The target is a DUF1488 domain-containing protein from Hyphomicrobiales.

Target sequence: MTLAFPNRSRNYDDTRRQVRFFGYEGMRTIPFRVDVDAIADQVAPDANEEAAYLAAFDRNRASIEKAASKAHSNSQKPEYILTSANFR

Starting antibody Fv, numbered sequentially along each chain (H: marks heavy, L: light, and target residues have no prefix): VH: QVQLVQSGAEVRKPGASVTVSCKTSGYTADEGGSVWVRQAPGQGLEWMGVILIIIDKTYFAQKFKGRVTLTRDTSTSTVFMELSSLRSDDTAIYYCARIYYTFYSDGELKMEVFWGQGTLVTVSS VL: DIVMTQSPLSLPVTPGEAASISCRSSQSLGSYGTAAYLDWYLQKPGQSPQLLIYLLSNRSTGVPHRFSGSGSGTEFTLKISRVEAEDVGVYYCMQLFINLTFGQGTKVEIK

Predicted starting complex, target first:
Amino acid sequence: MTLAFPNRSRNYDDTRRQVRFFGYEGMRTIPFRVDVDAIADQVAPDANEEAAYLAAFDRNRASIEKAASKAHSNSQKPEYILTSANFR
Amino acid sequence: QVQLVQSGAEVRKPGASVTVSCKTSGYTADEGGSVWVRQAPGQGLEWMGVILIIIDKTYFAQKFKGRVTLTRDTSTSTVFMELSSLRSDDTAIYYCARIYYTFYSDGELKMEVFWGQGTLVTVSS
Amino acid sequence: DIVMTQSPLSLPVTPGEAASISCRSSQSLGSYGTAAYLDWYLQKPGQSPQLLIYLLSNRSTGVPHRFSGSGSGTEFTLKISRVEAEDVGVYYCMQLFINLTFGQGTKVEIK
């Protein structure tokens, strides 16, 4: 079975400053997180932080999913955390 | 509200093919997997296959591989299941379901499952 | 394919008593945190199935707390702490670790 992303759900964790998402291997869900610093600059002082980082996620979705697939193919883990290193 | 509406009952002779359609309406029409399950009279649930709609990727139970085809028409939000080379023991109610995942507000995983009403397919000589 | 084996296949109960349904898989169903890729479904008479429990122990929206799921490895259990008349129907475990497979079903009925 190949990892795929047949959904658009994502959720911002403001404590860890990461966006949660997941992929599918068949119907089995694989959880991922991506650091907001890997996908966006600091938000403006008055901005809604959650909305800004979710918008950045959506703009970079193709790149994030590619990085997630690479991380998954390198190692089988119950959860993956994507950092700036995953986008080099 | 997500709703799955299936096509009506079908009668076929052995050796024929049948197609059951499953139309999705509501918020997440394209997301997740369209799962196909059948239930013969007096029997349990039997998984047939799944199509991951956005990416057009299919997986089948080994028993049905080669006889079942799953296709989608994204313009009408409809998935089609075709079963070929019908036999009398293919007589069953055929269900479509939609399975997808999202998040609760606290970040916990939420599973959503919606079922069609079922379609009776009768195969008799 | 992963084989799912349920027991018992028929479970007559008295309302207000507890019920327990077992499901065994032919191989491990992986892990998702402390959970496994195992769901429970209920099919009430004349209805389509409905999700009760997902990922081992998570109750679906609106499912009463009298339903609980547990297990590990290849052994899984659905418990109903106090059966009500509305709980009659056929209960299925389903694995979704590698493809999907249902157990045979357990018919719960009032005796």

Every structure here is a prediction, and every statement about binding is inferred from those structures rather than measured.

## Mutant 1

With glutamate in place of both H:Ile99 (CDR-H3) and L:Tyr37 (CDR-L1), and tyrosine in place of L:Leu96 (CDR-L3), predicted binding is much weaker than for the starting parent. The antibody docks differently, and both aliphatic contacts with Met27 disappear. L:Glu37 forms a salt bridge with Arg28, but lies near the like-charged Glu25 and lacks the tyrosine's hydrogen bond to the Thr29 backbone.

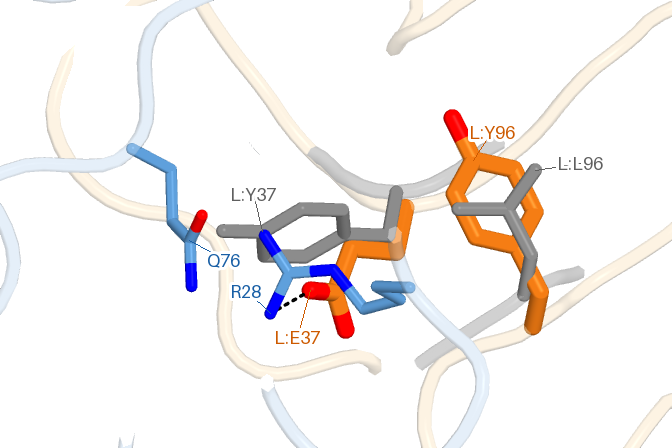
L:Glu37 and L:Tyr96 with Arg28 and Gln76, the parent overlaid on the new pose; old side chains are gray, new ones orange and target residues blue. Here and below, any dashes link polar atoms that lie close in one sampled model; only those that persist from model to model count as bonds in the text.

## Mutant 2

Aspartate in place of H:Glu31 (CDR-H1), valine in place of H:Tyr101 (CDR-H3) and tyrosine in place of L:Phe97 (CDR-L3) are predicted to stabilize the complex. H:Val101 keeps Phe22 but leaves Tyr24 and Thr29, and its backbone bonds to Asn7 instead of Ser9 and Tyr24. The shorter H:Asp31 lets go of Arg8, while L:Tyr97 holds Arg28 as before. These contacts don't readily explain the gain. This mutant becomes the parent.

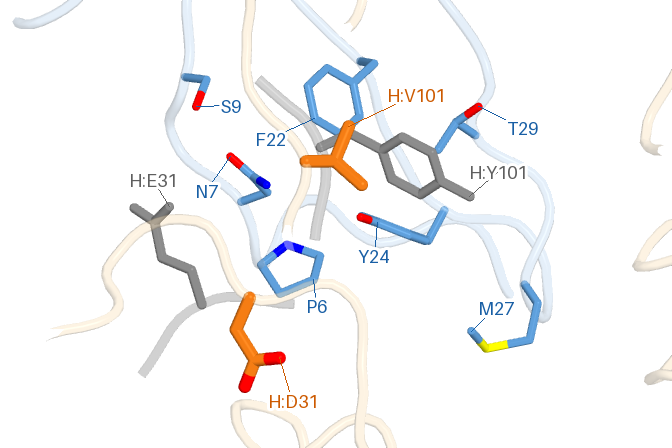
H:Val101 and H:Asp31 with Asn7, Ser9, Phe22 and Tyr24.

## Mutant 3

This mutant has tryptophan in place of H:Tyr59 (CDR-H2), serine in place of H:Thr102, aspartate in place of L:Gly33 and glutamine in place of L:Leu96. It is expected to be a much weaker binder. The tryptophan reaches Met1, but hydrogen bonds from H:Thr102 to Ser9 and L:Gly33 to Pro78 vanish. The polar glutamine only grazes Met27, whose side chain probably prefers leucine.

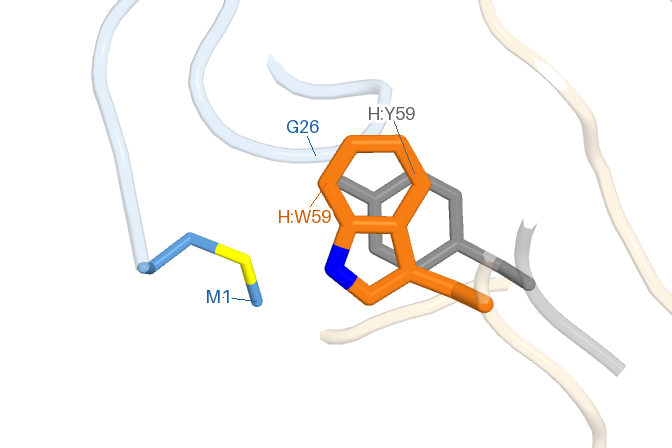
H:Trp59 with Met1 and Gly26.

## Mutant 4

Glycine in place of H:Phe103 (CDR-H3), histidine in place of L:Tyr32 (CDR-L1) and phenylalanine in place of L:Tyr37 are predicted to diminish binding sharply. H:Phe103 lies across Ser9 to Asn11 and Arg20 to Phe22, a surface glycine cannot cover. L:Phe37 has no hydroxyl to offer the Thr29 backbone. The pose shifts, and a new bond from L:His32 to Lys77 evidently does not compensate.

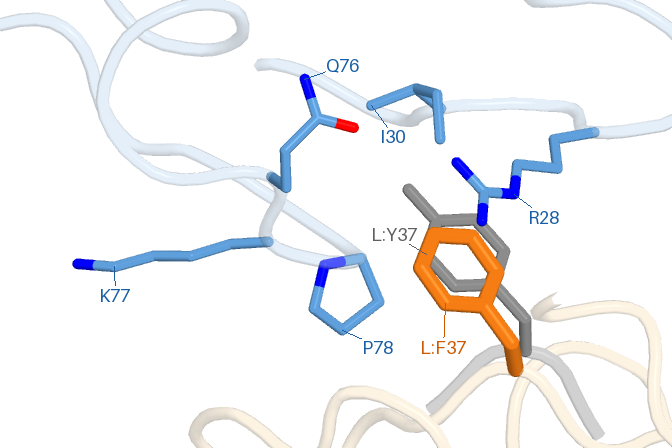
L:Phe37 with Arg28, Ile30, Lys77 and Pro78, the parent overlaid.

## Mutant 5

With alanine in place of H:Thr28, phenylalanine in place of H:Leu52, serine in place of H:Ile54 and proline in place of H:Pro105's predecessor, H:Ser105, predicted binding is stronger. In CDR-H2, the leucine met only Met27, whereas the broader ring spans Pro6, Tyr24 and Met27. H:Ser54 exchanges a nonpolar contact with Pro6 for a hydrogen bond to its backbone.

H:Pro105 preserves the main-chain bond to Asn11, and H:Ala28 stays off the target. The backbones of H:Asp31 and H:Val101 gain bonds to Asn7 and Ser9 respectively, though H:Thr102 loses Ser9. CDR-H2 plausibly helps, but no substitution is tested alone. This is the new parent.

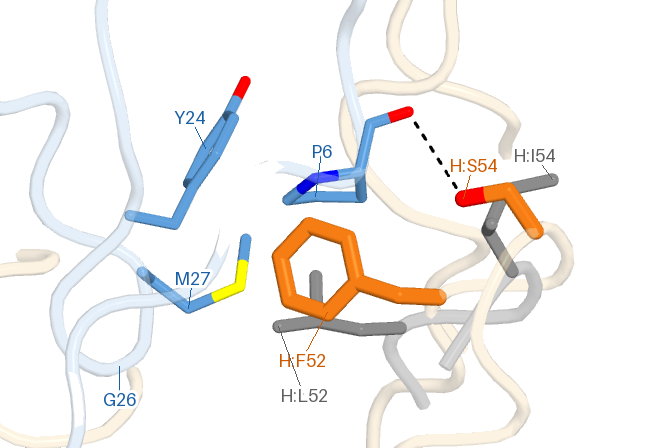
H:Phe52 and H:Ser54 with Pro6, Tyr24 and Met27.

## Mutant 6

Isoleucine in place of H:Asp31, glutamine in place of H:Tyr59 and asparagine in place of H:Gly107 are predicted to destabilize the complex greatly. H:Ile31 touches Asn7 without the backbone bond, and H:Gln59 leaves Gly26 for Met1. Although H:Asn107 bonds to Arg33, the shifted pose separates H:Phe52 from Met27.

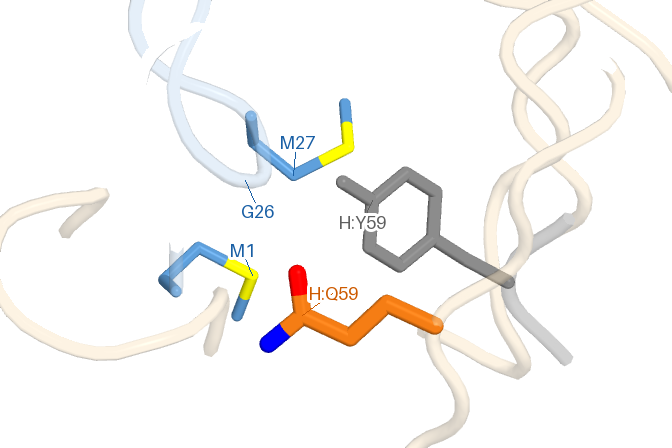
H:Gln59 with Met1, Gly26 and Met27.

## Mutant 7

Here we have threonine in place of H:Gly32, phenylalanine in place of H:Ser54, lysine in place of H:Tyr59 and tryptophan in place of L:Thr34. The mutant is predicted to bind far more weakly. Phenylalanine cannot make serine's bond to Pro6, and lysine hardly reaches Gly26. L:Trp34 finds Pro31, and H:Thr32 meets Tyr24, perhaps displacing H:Phe52, which loses that contact.

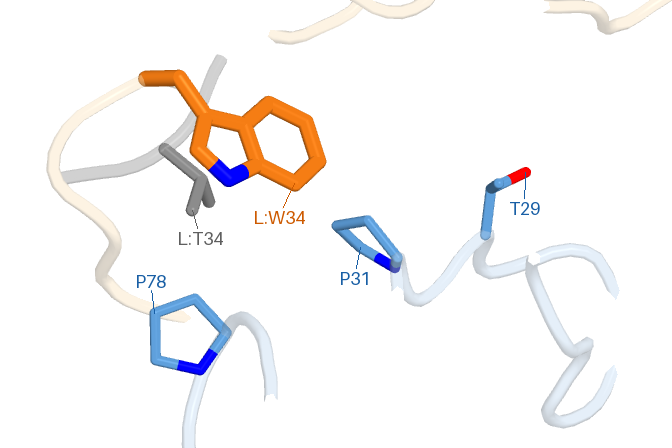
L:Trp34 with Thr29, Pro31 and Pro78.

## Mutant 8

Given methionine in place of H:Asp31, tyrosine in place of H:Phe52, arginine in place of H:Tyr104 and aspartate in place of L:Tyr32, predicted binding is much weaker. H:Tyr52 bonds to the Gly26 backbone but abandons Pro6 and Met27. H:Met31 loses the Asn7 bond, and H:Arg104 remains peripheral. The small aspartate cannot reproduce the ring of L:Tyr32 lying along Gln76, Lys77 and Pro78.

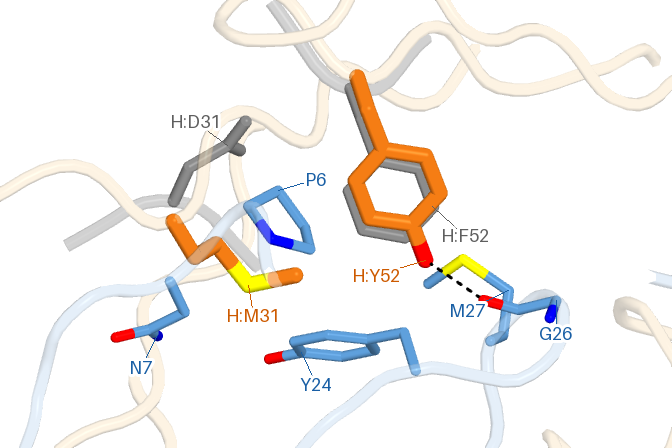
H:Tyr52 and H:Met31 with Pro6, Asn7, Tyr24, Gly26 and Met27.

## Mutant 9

Arginine in place of H:Asp31, asparagine in place of H:Asp106 and phenylalanine in place of L:Leu55 (CDR-L2) are predicted to diminish binding. H:Arg31 retains the Asn7 bond, and L:Phe55 stays marginal. H:Asn106 loses the backbone bond to Arg20, along with a negative charge that may suit that basic neighbor.

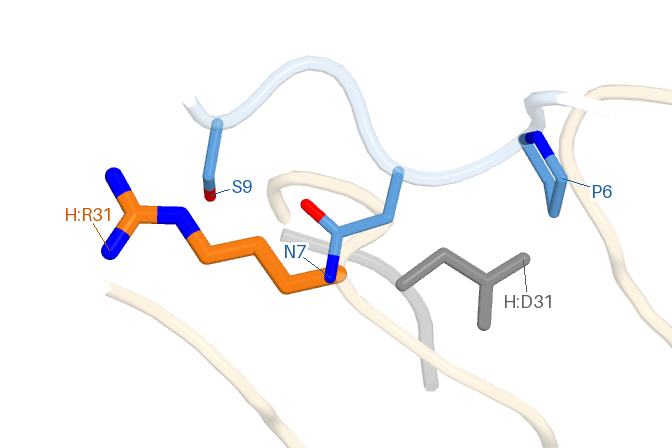
H:Arg31 with Pro6, Asn7 and Ser9.

## Mutant 10

With phenylalanine in place of H:Gly32, valine in place of H:Leu109 (CDR-H3) and isoleucine in place of L:Tyr37, the antibody is expected to be a far weaker binder. Valine still reaches Phe22, but neither H:Phe32 nor L:Ile37 settles against the target. The tyrosine's hold on Arg28 and Thr29 is gone, as is the bond from L:Tyr97 to Arg28.

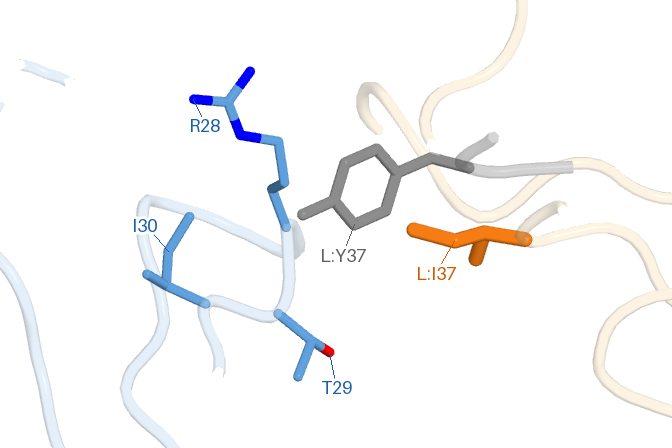
L:Ile37 with Arg28, Thr29 and Ile30.

## Mutant 11

Leucine in place of H:Phe103, glycine in place of L:Tyr32 and alanine in place of L:Ser60 are predicted to destabilize the complex substantially. Leucine covers Asn11 and Arg20 to Phe22 but misses Ser9 and Arg10. Glycine all but vacates the Gln76 to Pro78 loop. Position L:60 is off the interface, so the lost rings are the likelier cause.

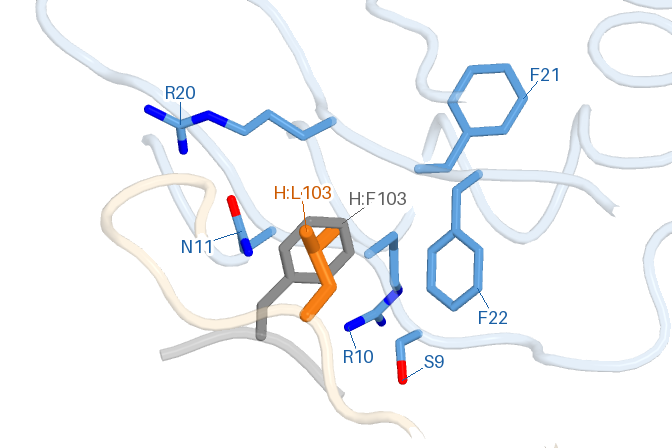
H:Leu103 with Ser9 to Asn11 and Arg20 to Phe22.

## Mutant 12

This mutant carries histidine in place of H:Asp30, proline in place of H:Val101, leucine in place of H:Pro105 and glycine in place of L:Tyr37. Predicted binding is far weaker. The pose shifts as hydrogen bonds go at every substituted site: H:30 to Ser9, H:101 to Asn7 and Ser9, H:105 to Asn11 and L:37 to Thr29. Proline, lacking an amide hydrogen, probably suits the backbone pairing at H:101 poorly.

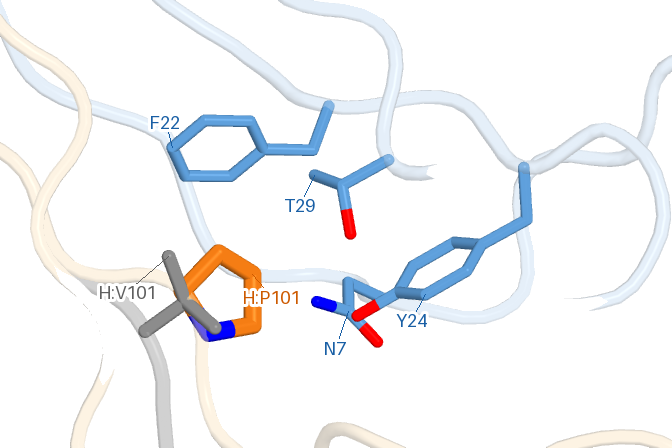
H:Pro101 with Asn7, Phe22, Tyr24 and Thr29, the parent overlaid.

## Mutant 13

With isoleucine in place of H:Phe103 and serine in place of both H:Gly107 and L:Tyr32, the antibody is predicted to bind more weakly. Isoleucine keeps most of the ring's footprint, missing Arg10, and the H:Ser107 backbone bonds to Arg20. These may cushion the near-complete loss of contact between L:32 and the Gln76 to Pro78 loop.

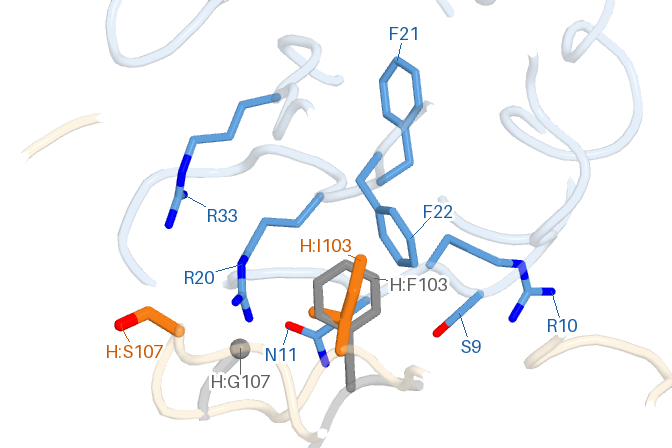
H:Ile103 and H:Ser107 with Ser9, Asn11, Arg20 and Phe22.

## Mutant 14

Alanine in place of H:Gly32, phenylalanine in place of H:Leu109 and arginine in place of L:Tyr32 are predicted to diminish binding greatly. H:Ala32 settles on Tyr24 and H:Phe109 adds Pro31, but H:Asp31 loses its Asn7 bond. L:Arg32 makes no lasting contact, perhaps because its charge is unwelcome beside Lys77.

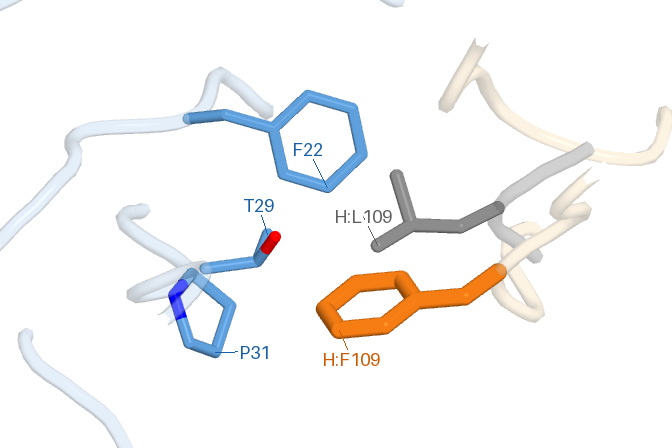
H:Phe109 with Phe22, Thr29 and Pro31.

## Mutant 15

Tryptophan in place of H:Phe103, H:Leu109 and L:Ile98, with lysine in place of L:Tyr32, makes predicted binding much weaker. The indoles reach Pro31, Thr29 and Met1 respectively, while the lysine disengages. H:Trp103 leaves Ser9 and Arg10, and H:Val101 loses its backbone bonds, suggesting that the bulk pushes CDR-H3 out of register.

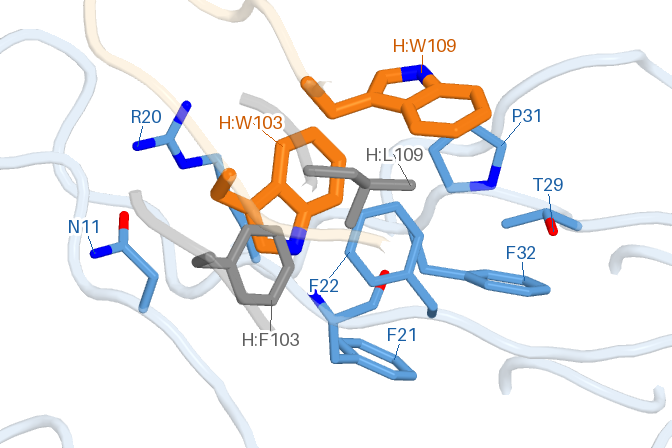
H:Trp103 and H:Trp109 with Arg20, Phe22, Thr29 and Pro31.

## Mutant 16

Next come asparagine in place of H:Tyr104, glutamine in place of H:Gly107 and tryptophan in place of both H:Leu109 and L:Leu100. The result is expected to be a much weaker binder. H:Asn104 gains a backbone bond to Arg20, H:Gln107 remains marginal and L:Trp100 keeps Met27. H:Trp109 spreads onto Thr29 and Pro31, but H:Val101 and L:Tyr37 lose their hydrogen bonds, possibly through crowding.

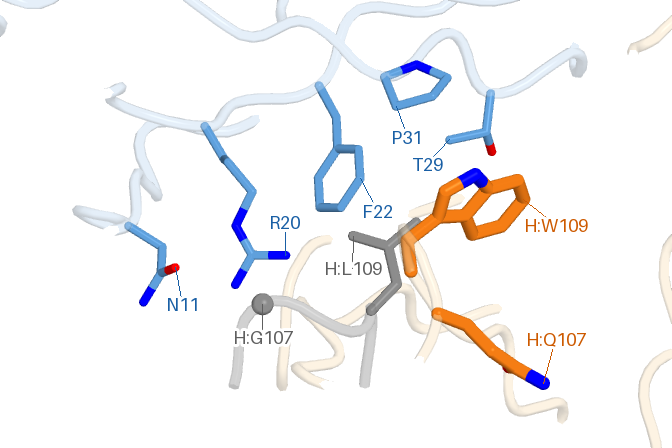
H:Trp109 and H:Gln107 with Arg20, Phe22, Thr29 and Pro31.

## Mutant 17

Serine in place of H:Gly107, isoleucine in place of L:Tyr32, glutamate in place of L:Tyr37 and phenylalanine in place of L:Leu96 are predicted to destabilize the complex severely. Serine again bonds to Arg20, but the light chain loosens. L:Ile32 moves to Pro31, L:Phe96 only brushes Met27, and L:Glu37 forms no salt bridge with Arg28 this time.

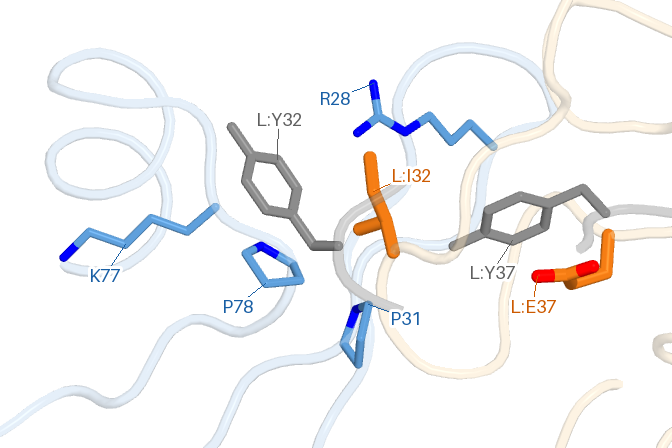
L:Ile32 and L:Glu37 with Arg28, Pro31, Lys77 and Pro78, the parent overlaid.

## Mutant 18

With leucine in place of both H:Phe52 and H:Phe103, and histidine in place of L:Leu96, the antibody is predicted to bind much more weakly. H:Leu103 retains most contacts, missing Phe21, but H:Leu52 gives up Pro6 and Tyr24 and scarcely meets Met27. L:His96 bonds to the Met27 backbone instead of resting against the residue, so the methionine probably loses nonpolar cover from both chains.

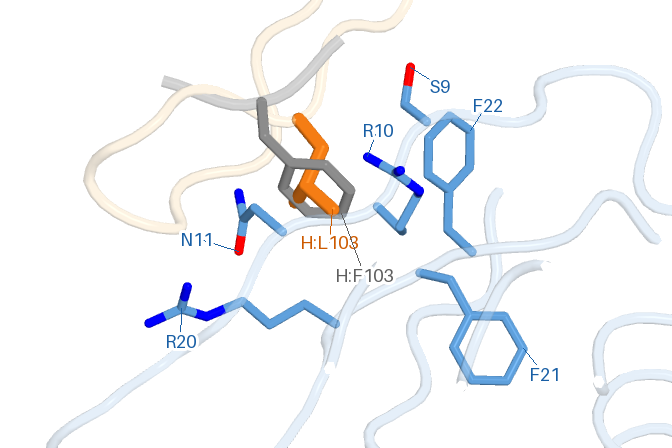
H:Leu103 with Ser9 to Asn11 and Arg20 to Phe22.

## The final design

Mutant 5 is the best overall, with a confidently modelled interface and much stronger predicted binding than the start. It carries H:Ala28, H:Asp31, H:Phe52, H:Ser54, H:Val101, H:Pro105 and L:Tyr97.

Final sequence: VH: QVQLVQSGAEVRKPGASVTVSCKTSGYAADDGGSVWVRQAPGQGLEWMGVIFISIDKTYFAQKFKGRVTLTRDTSTSTVFMELSSLRSDDTAIYYCARIYVTFYPDGELKMEVFWGQGTLVTVSS VL: DIVMTQSPLSLPVTPGEAASISCRSSQSLGSYGTAAYLDWYLQKPGQSPQLLIYLLSNRSTGVPHRFSGSGSGTEFTLKISRVEAEDVGVYYCMQLYINLTFGQGTKVEIK

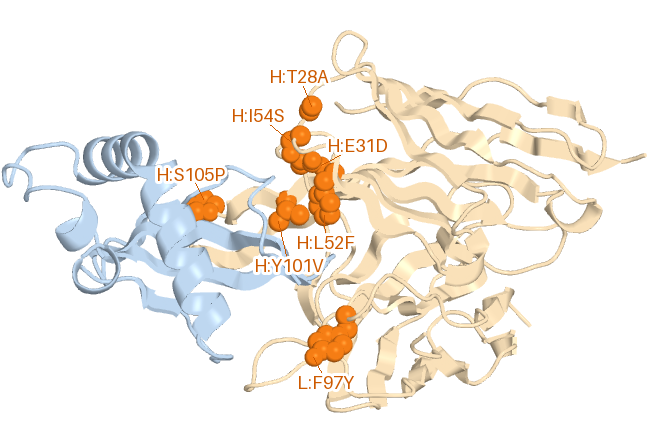
The final complex, with the target pale blue, the antibody pale orange and side chains that differ from the start as orange spheres.

## What this target wants

Substitutions always came in groups, so preferences at single positions are inferences. The predictions favor a nonpolar enclosure for Met27, built from H:Val50, H:Phe52, L:Leu96 and L:Leu100. They also favor aromatic rings on the target's broader surfaces: H:Phe103 across Ser9 to Asn11 and Arg20 to Phe22, H:Tyr59 on Gly26, L:Tyr32 along Gln76 to Pro78, and L:Tyr37 and L:Tyr97 at Arg28, with the L:Tyr37 hydroxyl reaching the Thr29 backbone.

Along Pro6 to Asn11, they favor hydrogen bonds from the short polar side chains of H:Asp30 and H:Ser54 and from the backbones of H:Asp31, H:Val101 and H:Pro105, with H:Asp106 anchoring nearby Arg20. They disfavor replacing the CDR-L1 tyrosines, putting polar or aromatic residues at L:96, and enlarging H:Gly32, H:Phe103 or H:Leu109. Extra bulk often finds new contacts, but tends to come with the loss of backbone hydrogen bonds.